User: A tryptophan lies among prolines and aliphatic side chains at this site on the mite allergen Der p 2.

Target: DQVDVKDCANHEIKKVLVPGCHGSEPCIIHRGKPFQLEAVFEANQNTKTAKIEIKASIDGLEVDVPGIDPNACHYMKCPLVKGQQYDIKYTWNVPKIAPKSENVVVTVKVMGDDGVLACAIATHAKIRD

Starting antibody Fv: VH: QITLKESGPTLVKPTQTLTLTCTFSGFPLNEAVMGISWIRQPPGKALEWLALIYGKGQKENNPSLKSRLTVTKDTSKNQVVLTMTNMDPVDTATYYCARIGFAIPFDYWGQGTLVTVSS VL: DIQMTQSPSSLSTSVGDRVTITCRASQGVSRNLAWYQQKPGKAPKLLIYEANKLQSGVASRFSGSGSGTDFTFTISSLQPEDVATYFCQQNSDDGNTFGQGTKLEIK

The predicted pose of the binder on its target:
Amino acid sequence: DQVDVKDCANHEIKKVLVPGCHGSEPCIIHRGKPFQLEAVFEANQNTKTAKIEIKASIDGLEVDVPGIDPNACHYMKCPLVKGQQYDIKYTWNVPKIAPKSENVVVTVKVMGDDGVLACAIATHAKIRD
Amino acid sequence: QITLKESGPTLVKPTQTLTLTCTFSGFPLNEAVMGISWIRQPPGKALEWLALIYGKGQKENNPSLKSRLTVTKDTSKNQVVLTMTNMDPVDTATYYCARIGFAIPFDYWGQGTLVTVSS
Amino acid sequence: DIQMTQSPSSLSTSVGDRVTITCRASQGVSRNLAWYQQKPGKAPKLLIYEANKLQSGVASRFSGSGSGTDFTFTISSLQPEDVATYFCQQNSDDGNTFGQGTKLEIK
């Protein structure tokens, strides 16, 4: 349930939870199924907006991830207040025709009005059936 | 200058097997996230996705047609080949090949080739 | 399977007019929706992907919006070269499904 991620900002993220995944073990993204995650982070700024930016490296090639709603405020109450903790739950409906890969690295950034709110790199992801 | 072009027979008889070739240029077909797809359009009707093959060899078929379709590639010739068995007059359509990416769907298309299935 | 319903089926307007075409999915497709233009005897051309992202080389008068089940395609000021049939397409979890199209004419 709690998964290991690399921080790429200033440790704003307190934990990341993925149903069916644990620690540094392979975390399977199933094609054509919903993929659920929850992240808890502390806001490092007062911000009216929060934009989700996701990149994936699939077999070493970086691509945008399709089907992502970039407005994080749809999944938590904005505006954010510096120093407060926020819990965001997100579901990605994985395309049925997504490429399969055992070598997937996902970088998730959340951007506020004054810069990066959070950044995490997931290195244990796999895209399978 | 990305191009794709369909080639093959324009008339087939019912029960015959259709083989179409997509010849492409201007991009490599060697990555997991980039592929070639086949799409058809019966006269006056909506487009129907048939199959795709990604550059690393992963294949996907429209589940309603999957037993009839085979897609293969020959990277050395810049070609992707569709084979469709047991053709029927309802399969009369313009057949297109198109490039597909994980992030950006069907961004470049061939001109299409009309295949008529009749006695 | 996911059905795509376009409205209207045909539309006749004047050069310079704003054109709006809608597309409704039978179940949610998030932002996995594209818009294509097809002129008679030609292959489709991708205009919009991910609901609202303009494809490279496409004129800025074309735009898209929406998410989930309800999507809108807009031409801000119709030009003579925009006479075509327009299709939506979803690429979510059941493969690819296209709308039946909207035929756009200039009166």
């Amino acid at each position: 349930d709690q998964v290991d991620v690399k921080d790429c900002a200033n440790h704003e993220i307190k934990k990341v939870l993925v149903p069916g995944c644990h620690g540094s073990e392979p975390c399977i993204i199933h094609r054509g199924k919903p993929f659920q995650l929850e992240a808890v982070f502390e806001a490092n700024q007062n911000t009216k907006t929060a934009k989700i930016e996701i990149k994936a490296s699939i077999d070493g090639l970086e691509v945008d991830v399709p089907g992502i709603d970039p407005n994080a405020c749809h999944y938590m109450k904005c505006p954010l207040v510096k120093g407060q903790q926020y819990d965001i739950k997100y579901t990605w409906n994985v395309p049925k025709i997504a490429p399969k890969s055992e070598n997937v690295v996902v970088t998730v950034k959340v951007m506020g009005d004054d810069g990066v709110l959070a950044c995490a790199i997931a290195t244990h992801a796999k895209i399978r059936d | 200058q990305i191009t794709l072009k369909e080639s093959g027979p324009t008339l087939v008889k019912p029960t015959q097997t259709l083989t179409l070739t997509c010849t492409f240029s201007g991009f490599p077909l060697n990555e997991a996230v980039m592929g070639i797809s086949w799409i058809r359009q019966p006269p006056g009707k909506a487009l129907e996705w048939l199959a795709l093959i990604y550059g690393k060899g992963q294949k996907e078929n429209n589940p309603s047609l999957k037993s009839r379709l085979t897609v293969t590639k020959d990277t050395s010739k810049n070609q992707v080949v569709l084979t469709m068995t047991n053709m029927d007059p309802v399969d009369t359509a313009t057949y297109y090949c198109a490039r597909i990416g994980f992030a950006i769907p069907f961004d470049y298309w061939g001109q299409g080739t009309l295949v008529t299935v009749s006695s | 399977d996911i059905q795509m319903t376009q409205s209207p089926s045909s539309l006749s307007t004047s050069v310079g007019d704003r054109v709006t075409i809608t597309c409704r999915a039978s179940q949610g497709v998030s932002r996995n929706l594209a818009w294509y233009q097809q002129k008679p005897g030609k292959a489709p051309k991708l205009l919009i992907y991910e609901a609202n992202k303009l494809q490279s080389g496409v004129a800025s008068r074309f735009s898209g919006s929406g998410s989930g089940t309800d999507f809108t395609f807009t031409i801000s000021s119709l030009q003579p070269e925009d006479v075509a049939t327009y299709f939506c397409q979803q690429n979510s979890d059941d493969g690819n499904t296209f709308g039946q199209g909207t035929k756009l004419e200039i009166k």

How do they meet?

Reply: Numbering each chain sequentially, that tryptophan is target W92. VH covers it, nearby I58, L61 and V63, and the loop around I97, while VL meets G67, N93 and K96. Residues without a VH or VL label are the target's. All structures and changes in binding here are predictions, not measurements.

User: What does VH F102M do?

Reply: Computed binding goes down sharply. The CDR-H3 phenylalanine rests against I58, P66, W92, P95, A98 and P99, whereas the methionine candidate cannot be placed reliably. This hydrophobic patch probably needs a broad, rigid ring.

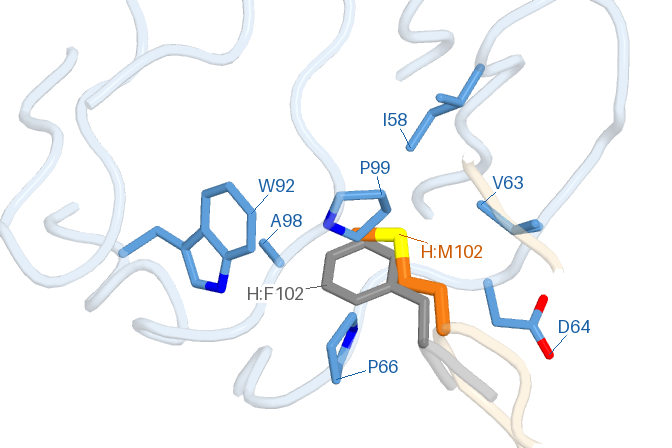
VH F102M near target I58, P66 and W92, with the old side chain gray, the new one orange and target residues blue. Only one of the repeated predictions is pictured each time, with dashes for its possible hydrogen bonds; the description keeps to bonds found in a majority of the models.

User: And VL E50R?

Reply: It is predicted to be severely damaging. The CDR-L2 glutamate touches P66 and hydrogen-bonds to the G67 backbone. Arginine yields no trustworthy structure, so its length and reversed charge are only plausible causes.

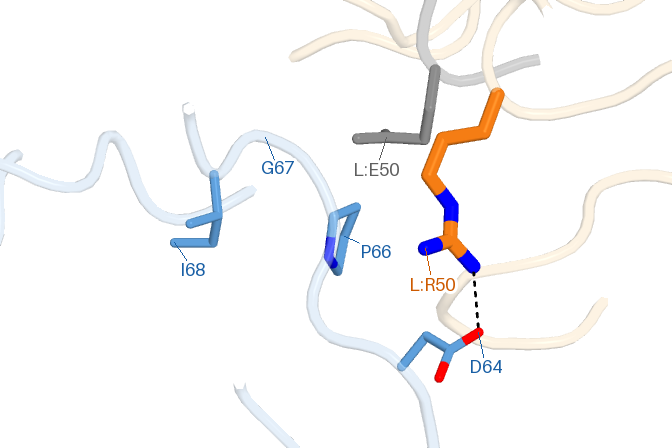
VL E50R beside target P66 and G67.

User: What about VL S30H?

Reply: The modelled interaction gets weaker. Histidine keeps this CDR-L1 serine's hydrogen bond to N93 and also presses against that residue, but contacts elsewhere with P95, D64 and P70 disappear. The extra bulk may shift the antibody.

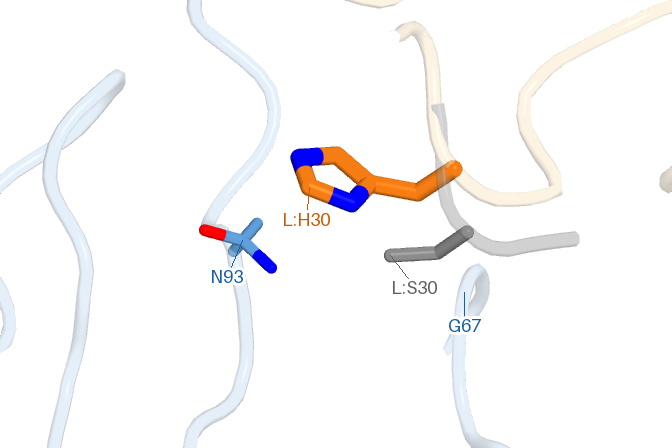
VL S30H with target G67 and N93.

User: How does VH E60H fare?

Reply: It is predicted to be neutral. This CDR-H2 position loses its salt bridge to target R31 but still touches I97. A new salt bridge from VH K56 to D59 may compensate. The starting sequence remains the working design.

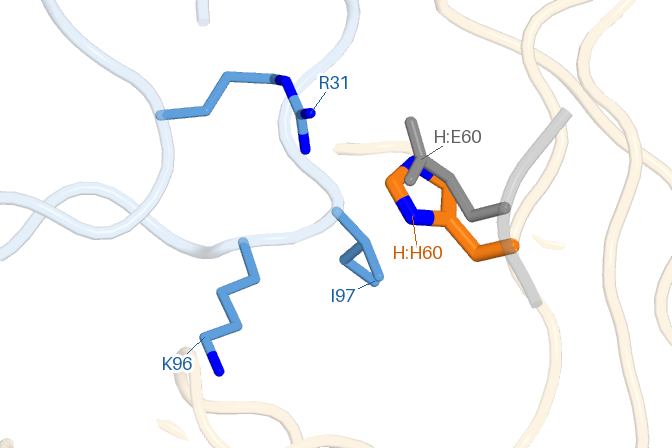
VH E60H near target R31 and I97.

User: And VH Y54I?

Reply: It is predicted to destabilize the complex greatly. The CDR-H2 tyrosine lies against P99 and hydrogen-bonds to the I97 backbone. Isoleucine keeps only the P99 contact, and surrounding contacts rearrange. Tyrosine's reach and hydroxyl likely help anchor this target loop.

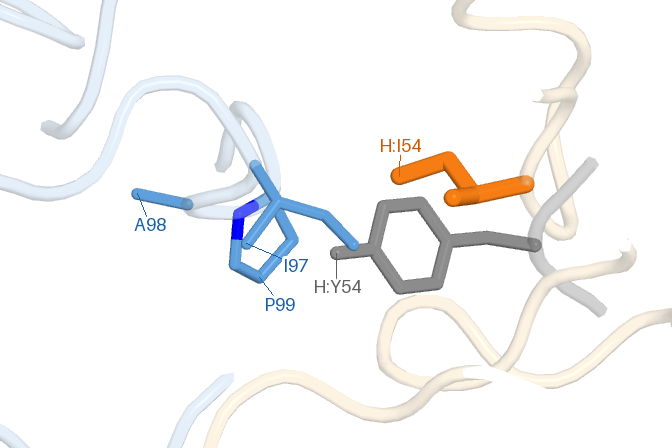
VH Y54I beside target I97, A98 and P99.

User: What happens with VL E50N?

Reply: Computed binding goes down slightly. Asparagine preserves the P66 contact and the G67 hydrogen bond, while a neighboring bond to G67 passes from VL N32 to VL S30. A modest polar group apparently fits far better than arginine, though glutamate is still preferred.

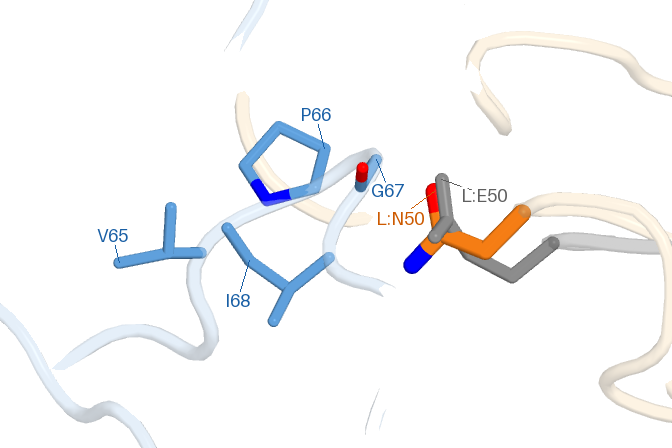
VL E50N with target P66 and G67.

User: And VH E31N?

Reply: The modelled interaction gets stronger, and this candidate becomes the working design. Both side chains touch L61 from CDR-H1, so the contacts do not explain the gain. Removing a charge beside a hydrophobic residue, with acidic D59 nearby, might help.

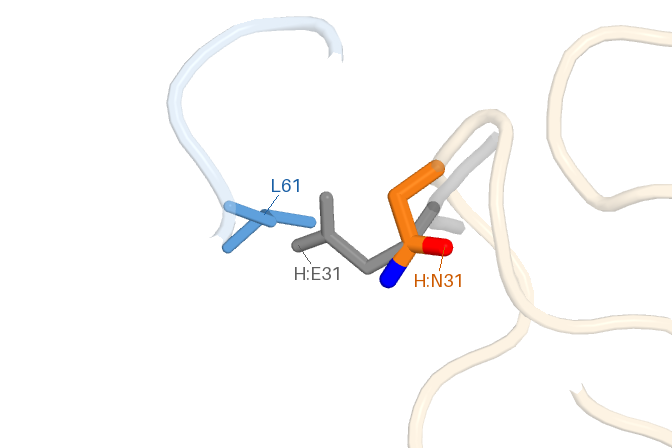
VH E31N beside target L61.

User: What does VH V33T do on that background?

Reply: Computed binding holds about level, and the edit is not kept. The CDR-H1 valine contacts I58, L61 and V63. Threonine, similarly branched but more polar, retains I58 and V63, suggesting that the shared shape suffices.

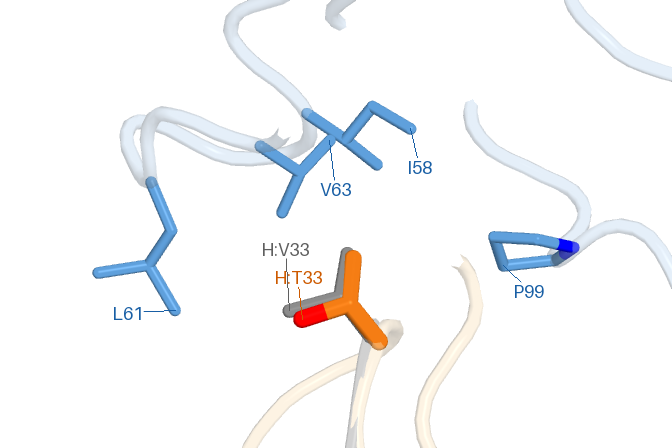
VH V33T among target I58, L61 and V63.

User: How about VL N32Q?

Reply: It is predicted to be tolerated, without gain. The longer CDR-L1 amide touches G67 but loses asparagine's hydrogen bond to its backbone. VL S30 bonds there instead, and VL R31 forms a salt bridge with D69, possibly offsetting the loss.

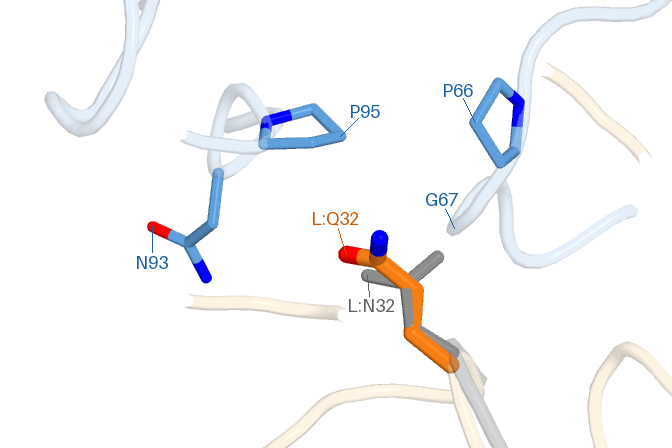
VL N32Q near target P66 and G67.

User: And VL S30E?

Reply: This edit is predicted to be deleterious. Glutamate keeps the N93 hydrogen bond, adds a bond to its backbone and lies against it. However, contacts with D64 and P70 vanish, as does the bond from VL N32 to G67. As with histidine, local gains seem to cost fit elsewhere.

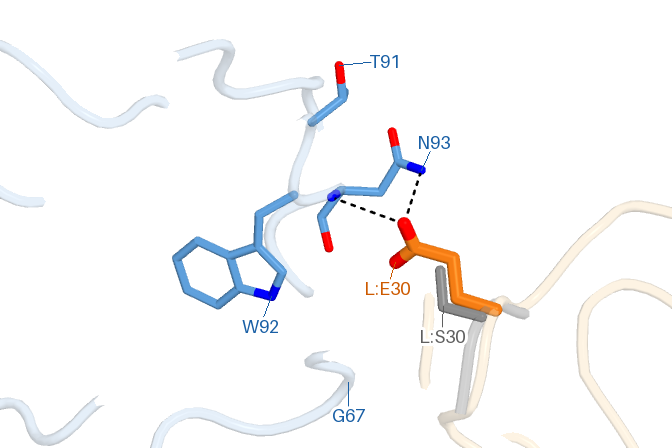
VL S30E with target G67, W92 and N93.

User: What about VH E60Q?

Reply: The modelled interaction is essentially unchanged, so glutamate stays. Glutamine trades the salt bridge with target R31 for a hydrogen bond and leaves I97. Together with histidine, this suggests the charge is dispensable.

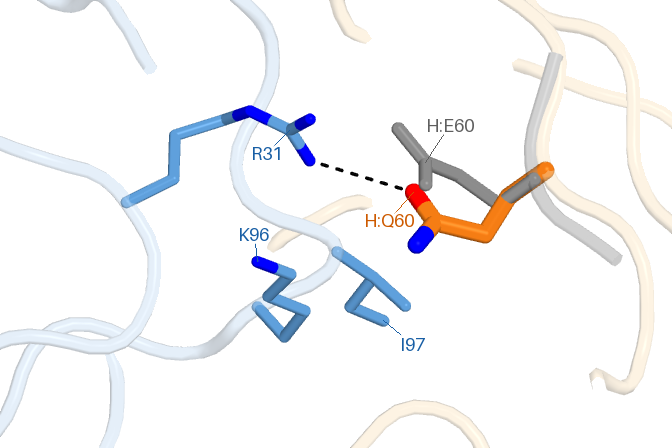
VH E60Q beside target R31 and I97.

User: How does VL N96I fare?

Reply: Computed binding goes up, and the edit joins the working design. The CDR-L3 asparagine only grazes I97, whereas isoleucine settles against it. Contacts also appear from VH W49 to I97, VH A32 to D59 and VL D93 to G32. More nonpolar cover for I97 is the likely benefit.

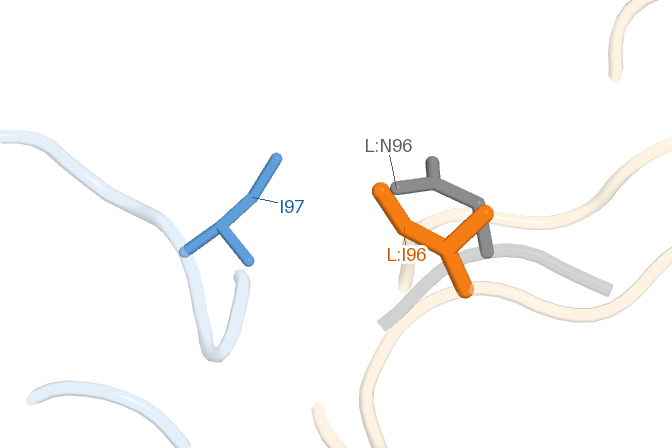
VL N96I beside target I97.

User: What does VL S30H do in this working design?

Reply: It is predicted to destabilize the complex slightly, so serine stays. Histidine again keeps the N93 hydrogen bond and leans on that residue. VL R31 exchanges its P70 contact for a D69 salt bridge, and VH E60 leaves I97. Bulk still seems unhelpful here.

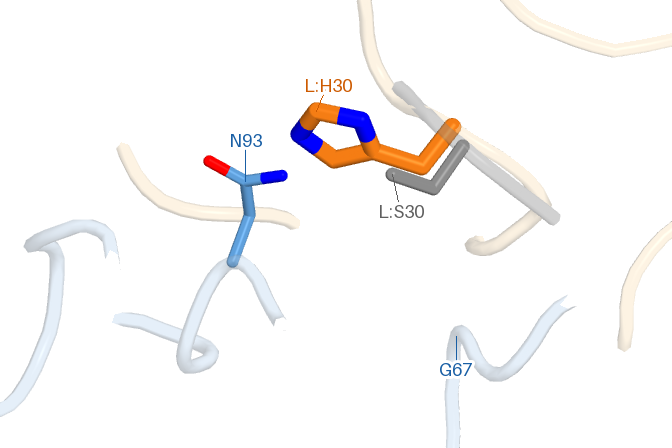
VL S30H near target G67 and N93.

User: And VL S92L?

Reply: It is predicted to be slightly advantageous and is carried forward. The backbone hydrogen bond between this CDR-L3 position and K96 survives, while leucine adds contact with N93 and P95. The contacts made by VH A32, VH W49 and VL D93 recede, perhaps limiting the gain.

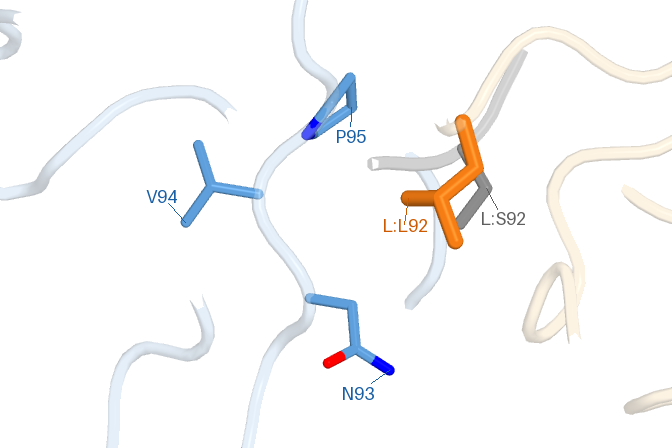
VL S92L with target N93, V94 and P95.

User: What about VL D93L?

Reply: Computed binding hardly moves, and the edit is dropped. The CDR-L3 aspartate only skims G32 and K96, and leucine merely brushes K96, so it probably buries little surface. Elsewhere, new interactions with D69 and K96 accompany losses at P70 and I97.

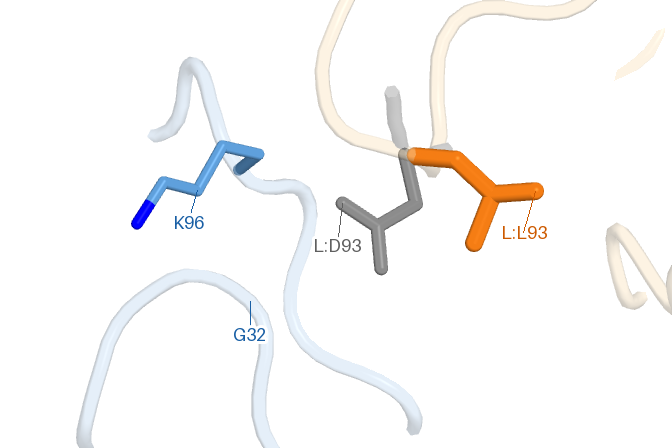
VL D93L near target G32 and K96.

User: Which candidate ranks highest, and what does this target want?

Reply: VH E31N + VL S92L + VL N96I ranks highest, with a confidently modelled interface and far stronger predicted binding than the start.

Its sequence: VH: QITLKESGPTLVKPTQTLTLTCTFSGFPLNNAVMGISWIRQPPGKALEWLALIYGKGQKENNPSLKSRLTVTKDTSKNQVVLTMTNMDPVDTATYYCARIGFAIPFDYWGQGTLVTVSS VL: DIQMTQSPSSLSTSVGDRVTITCRASQGVSRNLAWYQQKPGKAPKLLIYEANKLQSGVASRFSGSGSGTDFTFTISSLQPEDVATYFCQQNLDDGITFGQGTKLEIK

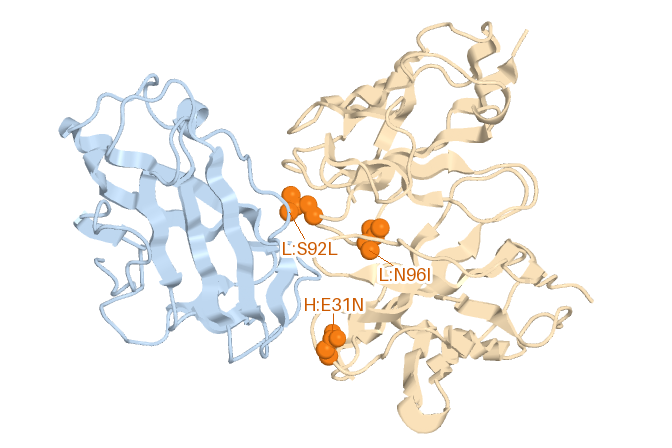
The whole complex, with the target pale blue, the binder pale orange and VH E31N + VL S92L + VL N96I as orange spheres.

The predictions favor aromatic anchors: phenylalanine at VH 102 for the patch around W92, and tyrosine at VH 54 for P99 and the I97 backbone. They also favor aliphatic side chains that reach the same loop, with isoleucine at VL 96 against I97 and, more modestly, leucine at VL 92 against P95.

Among polar residues, they prefer neutral asparagine at VH 31 beside L61, glutamate at VL 50 for the G67 backbone, and small serine at VL 30 for N93. VH 33, VH 60, VL 32 and VL 93 tolerate the replacements tried, without benefit. The predictions argue against swapping either aromatic anchor for a nonaromatic side chain, placing arginine at VL 50, or enlarging VL 30.